Q: The target is a cupin domain-containing protein: MAYRGKRISNPVNKQTIEFVTTAKESDGRMLEMISTWQPHSPKPVEHYHPSQEEVFTVLEGELSVKVSGRQYTLSKGESIHLDAATVHSMWNNSATPVVANWKVFPARRTEYLLEAGMTMAAEGKLNQKGVPSLLRGLMLARKYRKEFRLHRPPYIIQGIVFFLLSPLALFNERFSKHNS

The starting nanobody, numbered sequentially along its chain, is: QVQLQESGGGLVQAGGSLRLSCTTSGFTFSSYTKSWFRQAPGEEREFVGAIYRSTGYTDYADSVKGRFTISRDNAKNTFYLQMNSLKTEDTAVYYCAATPGIFIILGLPESWDYWGQGTQVTVSS

In silico complex, binder last:
Amino acid sequence: MAYRGKRISNPVNKQTIEFVTTAKESDGRMLEMISTWQPHSPKPVEHYHPSQEEVFTVLEGELSVKVSGRQYTLSKGESIHLDAATVHSMWNNSATPVVANWKVFPARRTEYLLEAGMTMAAEGKLNQKGVPSLLRGLMLARKYRKEFRLHRPPYIIQGIVFFLLSPLALFNERFSKHNS
Amino acid sequence: QVQLQESGGGLVQAGGSLRLSCTTSGFTFSSYTKSWFRQAPGEEREFVGAIYRSTGYTDYADSVKGRFTISRDNAKNTFYLQMNSLKTEDTAVYYCAATPGIFIILGLPESWDYWGQGTQVTVSS
Repeated sequence: MAYRGKRISNPVNKQTIEFVTTAKESDGRMLEMISTWQPHSPKPVEHYHPSQEEVFTVLEGELSVKVSGRQYTLSKGESIHLDAATVHSMWNNSATPVVANWKVFPARRTEYLLEAGMTMAAEGKLNQKGVPSLLRGLMLARKYRKEFRLHRPPYIIQGIVFFLLSPLALFNERFSKHNS
Repeated sequence: QVQLQESGGGLVQAGGSLRLSCTTSGFTFSSYTKSWFRQAPGEEREFVGAIYRSTGYTDYADSVKGRFTISRDNAKNTFYLQMNSLKTEDTAVYYCAATPGIFIILGLPESWDYWGQGTQVTVSS
């Protein structure tokens, strides 16, 4: 559960997030965080948020951004707004840390999604690009489909694969929760 | 034909308040993100704040946060900049701007497609 000042880390993408304003504090209107990427973080897969907008403001360093197929570098003091459903990814391509303020509107369940992702990274359940196994990924993608969607493959194909594999995915999640 | 027109500029004493208006026409008001910029003599145009088209959420430059508020009236195709606790360093020409873009580099003037002509705000000590 997120709370003001809580820090979570993802060693796979070299990202640390500190919660600044939680969904509860904003009555669901916004989630605000400070995100730090260590040097040479891996470029993550492209994704979008179907019904949430985002603003990133660089506080230190230079943030690499890919948005709608084009790449930009944002420096200290620069901000980018992403409308809902805008395909993007962000990382640190430089030799120094990047720190950014990160706001999401509305908050929805994004803080829980981020915590789940960080937990999986800490447990060694993500590959080098920050992607879980197919079955675990399908379950997470269905649970948080209103907050996060991978750009590829097309969303309808993702849904078809989930429908065909859902009994196995539910079975694997149950056993994965009990594995130590 | 897209048009934006600022109004409400003027002379005000430090610590005072002023409200700017930007009246728009020629586009569907709710489909555009709106912003305010300002430019002091000899300086580059500076981002002041924005109001996002879908959520109505607002964001502000650090220099004005807590003192300035952006609002909109969809029925009048108008958005506003309420400036409180004004300082002499707030003296500038203020511009309103708008864009239908799906992403925006906020402080980059080229990210904003349409601009007003500007209104002068002068804060005296």

A: All structures and outcomes here are computed predictions, so real binding may differ.

Q: What does L106H in the binder's CDR3 do?

A: Predicted affinity decreases. Like leucine, histidine rests against target S79 and shares a backbone hydrogen bond with it. Elsewhere, binder D59 loses its salt bridge to target K103, which may contribute, although binder K65 also moves away from that like charge.

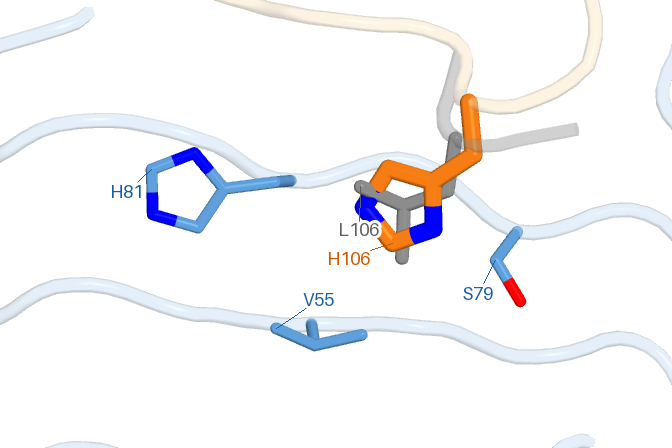
L106H near target V55, S79 and H81, with the old side chain gray, the new one orange and target residues blue. Here and below, any dashes link polar atoms that lie close in one sampled model; the text counts only contacts that most of the models share.

Q: What about I104N in the same loop?

A: The modelled interface deteriorates relative to the start. The backbone hydrogen bond to target H81 disappears, and the binder shifts, placing asparagine against target G77 and E78. CDR2 rearranges too: binder R53 reaches target H81, while binder T55 leaves target E53. Losing the backbone pairing plausibly explains the cost.

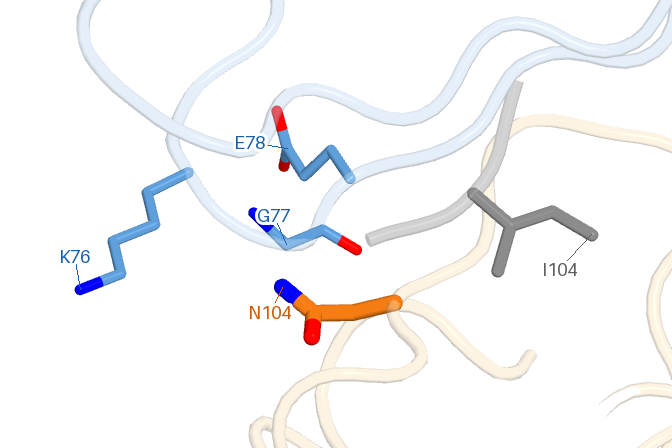
I104N near target K76, G77 and E78, with the old binder overlaid on the new pose.

Q: How does Y57L in CDR2 fare?

A: Predicted affinity is about unchanged, so the start remains the best design so far. Leucine takes over tyrosine's contact with target F105, suggesting that this contact needs no aromatic ring from the binder.

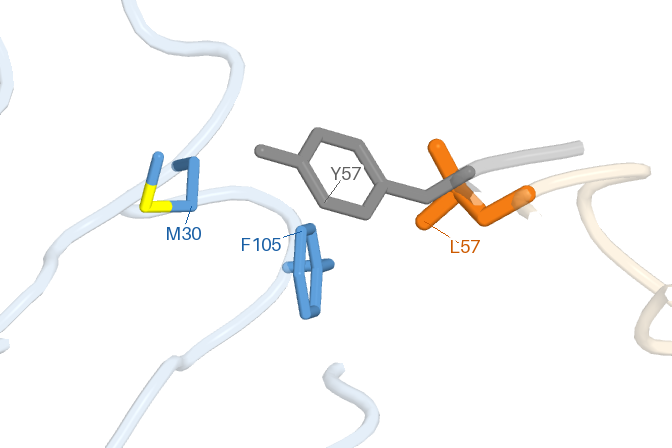
Y57L beside target M30 and F105.

Q: And D59F in CDR2 together with I104H?

A: Predicted affinity decreases sharply. Phenylalanine trades the salt bridge with target K103 for nonpolar contact with V55. Histidine keeps the backbone bond to target H81, also lying against it and adding a hydrogen bond. The lost charge pair may matter, but this candidate cannot separate the two mutations.

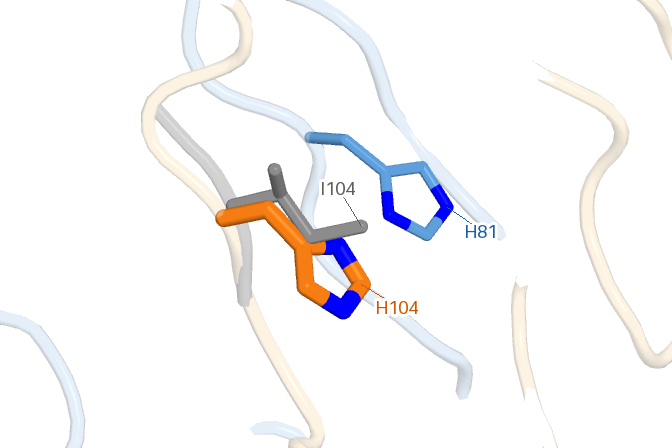
I104H beside target H81.

Q: What if D59S is paired with L106F?

A: The modelled interface deteriorates. Serine gives up the salt bridge to target K103 and finds no lasting partner. Phenylalanine keeps the contacts with target S79 and also touches H81. Either mutation could be responsible.

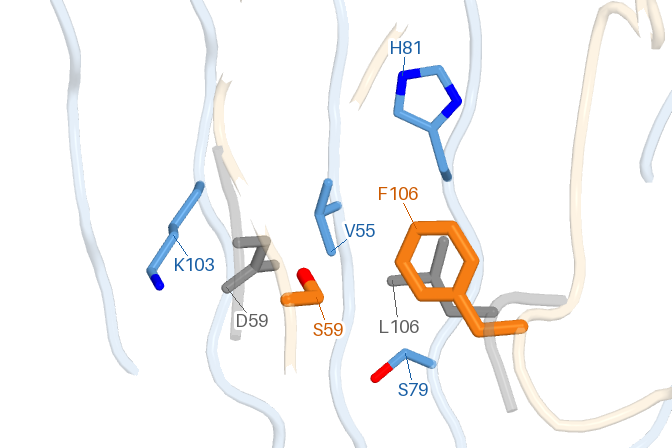
L106F and D59S with target V55, S79, H81 and K103.

Q: What happens with R53Y in CDR2 plus I104Y?

A: There is a large decrease in predicted affinity. Previously, binder R53 formed a salt bridge with target D83, and binder I104 paired with the backbone of target H81. Now the binder cannot be placed reliably, so no new contacts can explain the result.

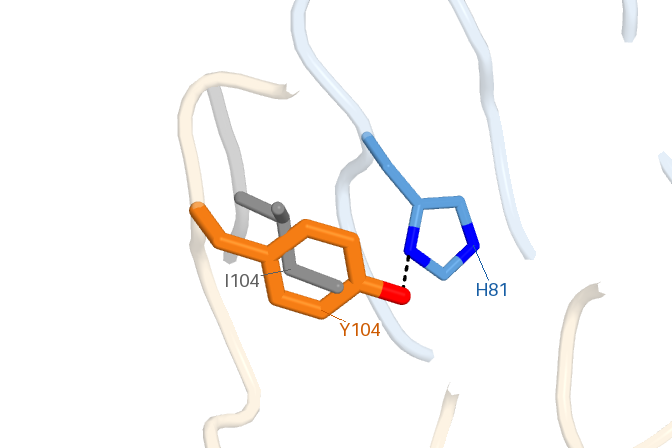
I104Y with target H81.

Q: How about F103Y and I105V, both in CDR3?

A: Predicted affinity stays level, and the start is retained. Tyrosine keeps phenylalanine's contacts with target V67 and Y72, reaches S68 and L82, and hydrogen-bonds to Y72. The smaller valine still meets target I80 but exchanges L74 for Y72. This largely hydrophobic patch seems to accept the conservative pair.

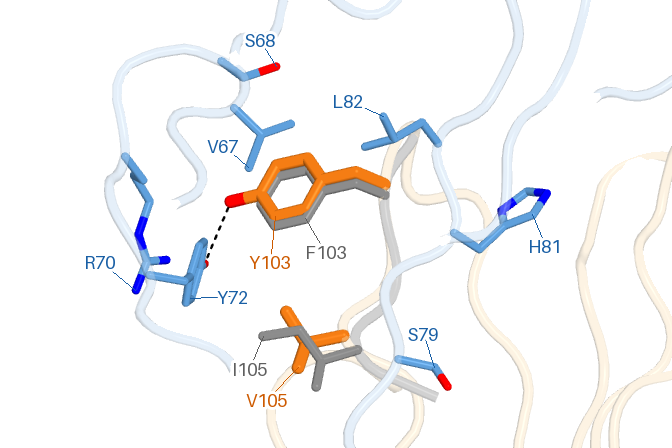
F103Y and I105V among target residues including V67, S68, Y72 and L82.

Q: What does I102P in CDR3 do?

A: The modelled interface improves, making this the best design so far. Proline preserves the backbone hydrogen bonds to target D83 and T86 but loses isoleucine's packing against T86, while binder F103 gains contact with target S68. Proline may favor a suitable loop shape, though the contacts alone do not establish that.

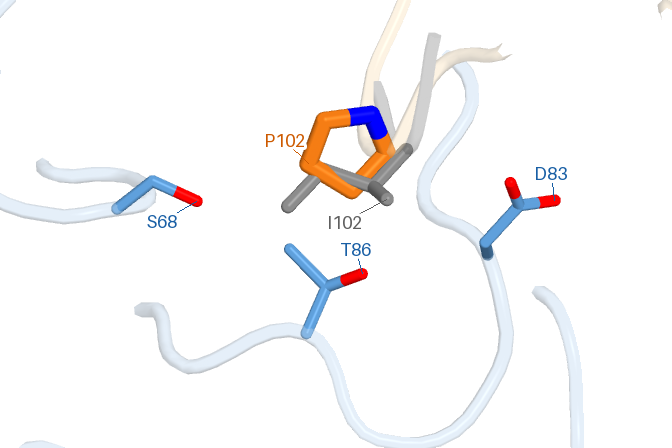
I102P near target S68, D83 and T86.

Q: On that background, what about S54N in CDR2 with P100S in CDR3?

A: Predicted affinity increases, and both mutations carry forward. Serine 54 only grazed target E53, whereas the longer asparagine hydrogen-bonds to both E53 and D83, its amide suiting these acidic groups. Binder position 100 goes from brushing target D83 to having no stable partner, and binder T55 loses its hold on target E53. The new bonds could explain the gain, but so could a change in loop flexibility.

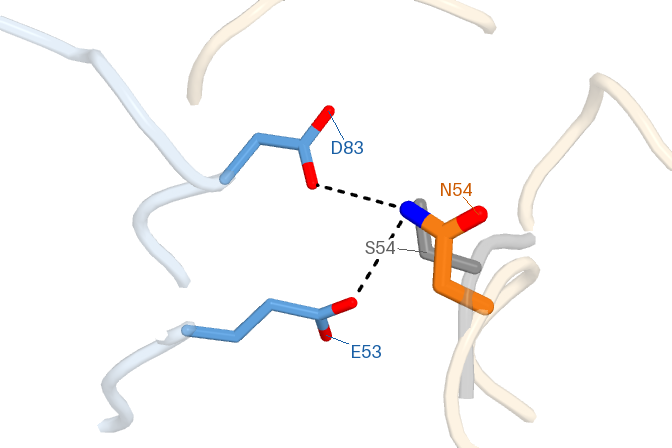
S54N with target E53 and D83.

Q: What comes of P102N with L108R, also in CDR3?

A: The modelled interface improves, and this candidate becomes the best design so far. Asparagine keeps the backbone bonds to target D83 and T86 and adds a hydrogen bond to S68. Where leucine had no consistent contact, arginine forms a salt bridge with target E78 and a hydrogen bond to the backbone of T73. Together these seem to outweigh the loss of the bond between binder N54 and target D83.

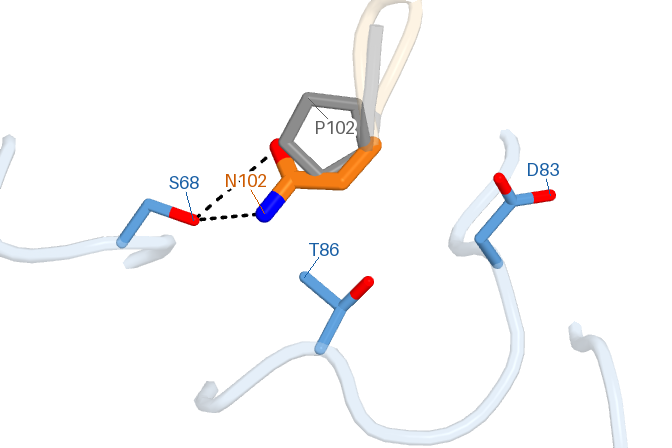
P102N near target S68, D83 and T86.

Q: What does R53Y do by itself here?

A: Predicted affinity hardly moves, so arginine stays. Tyrosine replaces the salt bridge to target D83 with a hydrogen bond and close packing. A positive charge appears optional here, at least in this background.

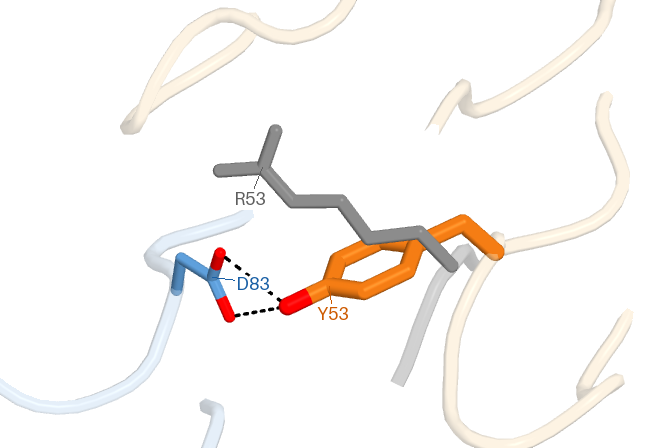
R53Y beside target D83.

Q: And R53K combined with I104R?

A: The modelled interface is about as good as before, and neither mutation is kept. Lysine preserves the salt bridge to target D83. Arginine 104 retains the backbone bond to target H81, adds packing and a hydrogen bond there, and also pairs with D83. The cost of stripping water from charged groups may offset these additions.

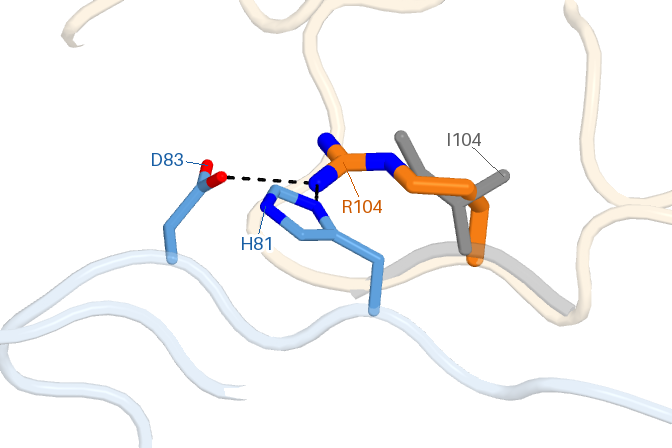
I104R with target H81 and D83.

Q: What if Y57G removes that side chain altogether?

A: Predicted affinity holds steady. Glycine loses both the hydrogen bond to the backbone of target R29 and the contact with F105, which suggests that they contribute little overall. The best design so far keeps its tyrosine.

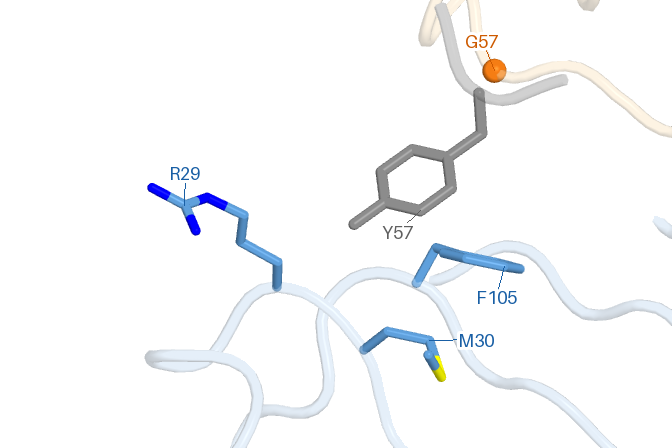
Y57G near target R29, M30 and F105.

Q: How does F103L with R108K compare?

A: The modelled interface deteriorates greatly. Leucine still meets target V67 and Y72, exchanging S68 for I80 and L82. Lysine only brushes target E78, losing the salt bridge and the bond to T73. Binder N102 also loses its bond to target S68, although binder N54 and D59 regain their links to target D83 and K103. The aromatic ring, arginine's reach and hydrogen bonding, or both may be important.

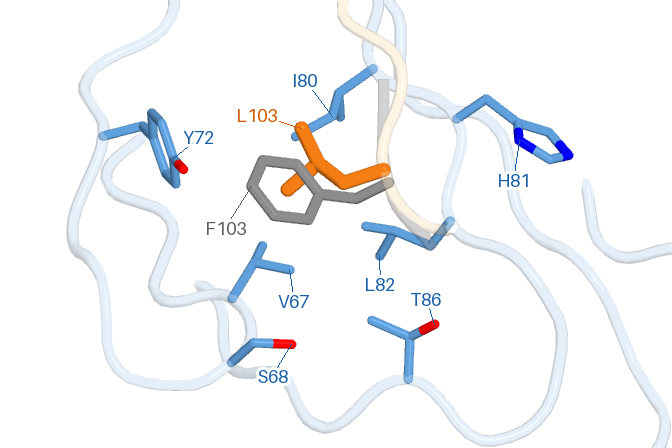
F103L among target residues including V67, S68, Y72, I80 and L82.

Q: What about two glutamines, N102Q and I104Q?

A: There is no clear change in predicted affinity, and neither carries forward. Both positions keep their backbone bonds. Glutamine 102 trades the hydrogen bond to target S68 for packing against T86, while glutamine 104 adds a hydrogen bond to target H81. The preserved backbone pairing may count for more than these side chains.

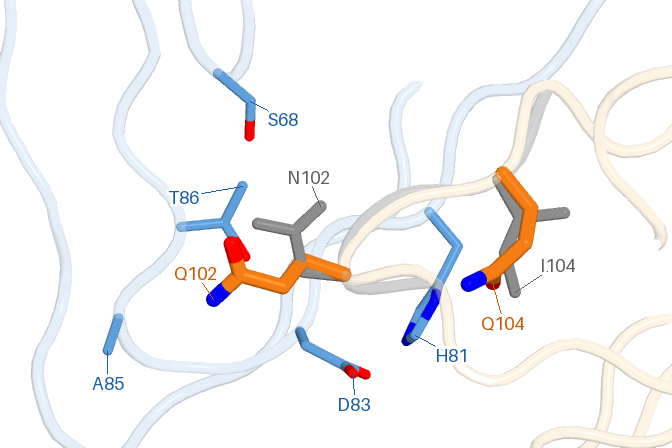
N102Q and I104Q with target S68, H81, D83, A85 and T86.

Q: And Y57E alongside N102H?

A: The modelled interface neither improves nor deteriorates appreciably, so the pair is set aside. Glutamate stays against target F105 and replaces the bond to R29's backbone with a salt bridge to that residue. Histidine loses the bond to target S68 but keeps those to D83 and T86. The effects may be small or may cancel.

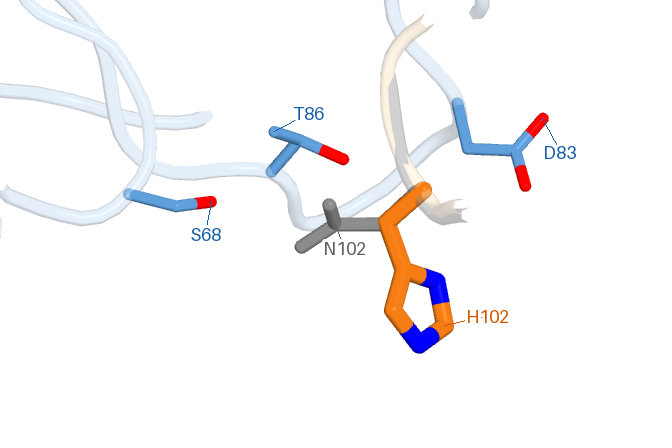
N102H near target S68, D83 and T86.

Q: What does I104R do alone?

A: Predicted affinity remains much the same, and isoleucine stays. Arginine again supplements the backbone bond to target H81 with packing, a hydrogen bond and a salt bridge to D83. Extra contacts need not mean tighter predicted binding.

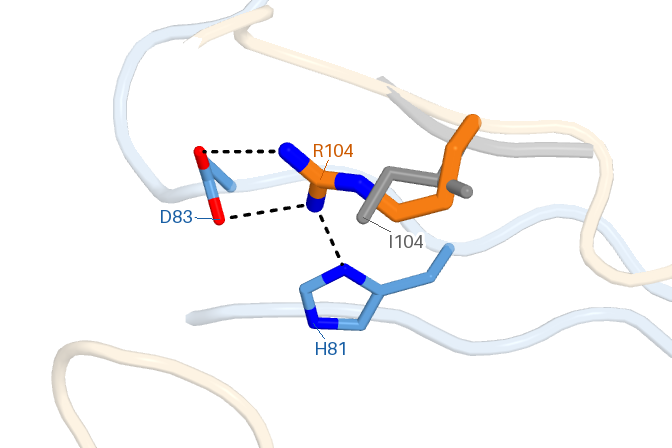
I104R beside target H81 and D83.

Q: How does Y52V in CDR2 fare?

A: The modelled interface holds about level, so tyrosine is retained. The smaller valine still touches target H81 but no longer reaches V55. Binder Y57 now meets target V55, possibly compensating.

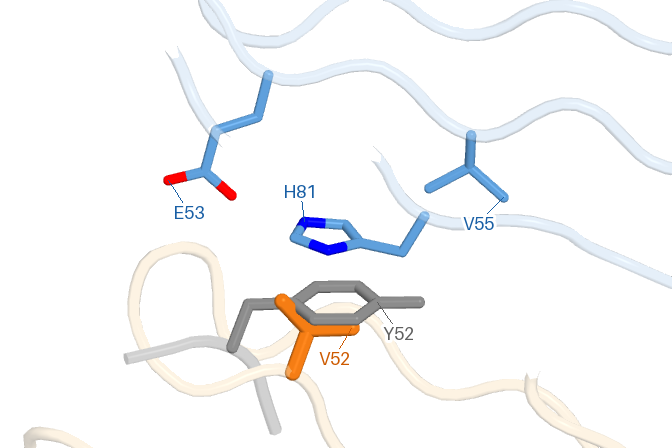
Y52V near target E53, V55 and H81.

Q: Which candidate is best overall?

A: It is the one carrying S54N, P100S, I102N and L108R relative to the start. Its predicted affinity is far higher, and its interface is modelled with confidence. Its sequence is: QVQLQESGGGLVQAGGSLRLSCTTSGFTFSSYTKSWFRQAPGEEREFVGAIYRNTGYTDYADSVKGRFTISRDNAKNTFYLQMNSLKTEDTAVYYCAATSGNFIILGRPESWDYWGQGTQVTVSS

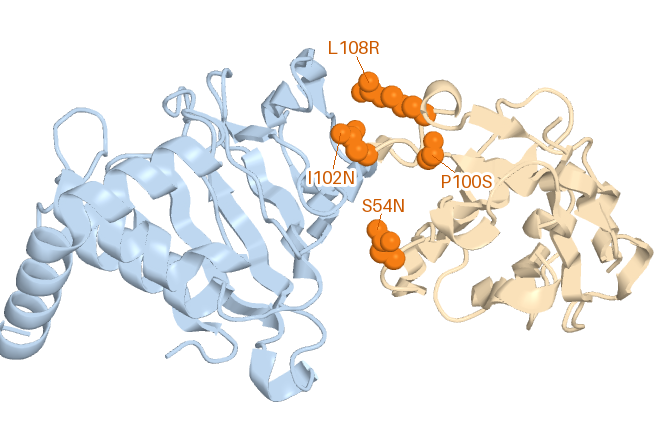
The final complex, with the target pale blue, the binder pale orange and side chains that differ from the start as orange spheres.

Q: What does this target want from a binder?

A: The predictions favor a CDR3 running along a target strand and its adjoining loop, with the backbones of binder positions 102, 104 and 106 bonded to target D83, H81 and S79. Between them, they favor an aromatic residue at binder 103, facing target V67 and Y72, and an aliphatic one at binder 105, facing target I80.

Around this core, they favor arginine at binder 108 for target E78 and T73, and asparagine at binder 54 near target E53, though neither mutation is assessed alone. Binder 102 accepts asparagine, glutamine or histidine, and in the improved background binder 52, 53, 57 and 104 tolerate substitutions without gain.

The predictions disfavor disrupting the backbone pairing, placing histidine at binder 106, and combining F103L with R108K. In the starting background, they also disfavor I104N and the pairs that put a ring at binder 104 or 106 while replacing binder R53 or D59.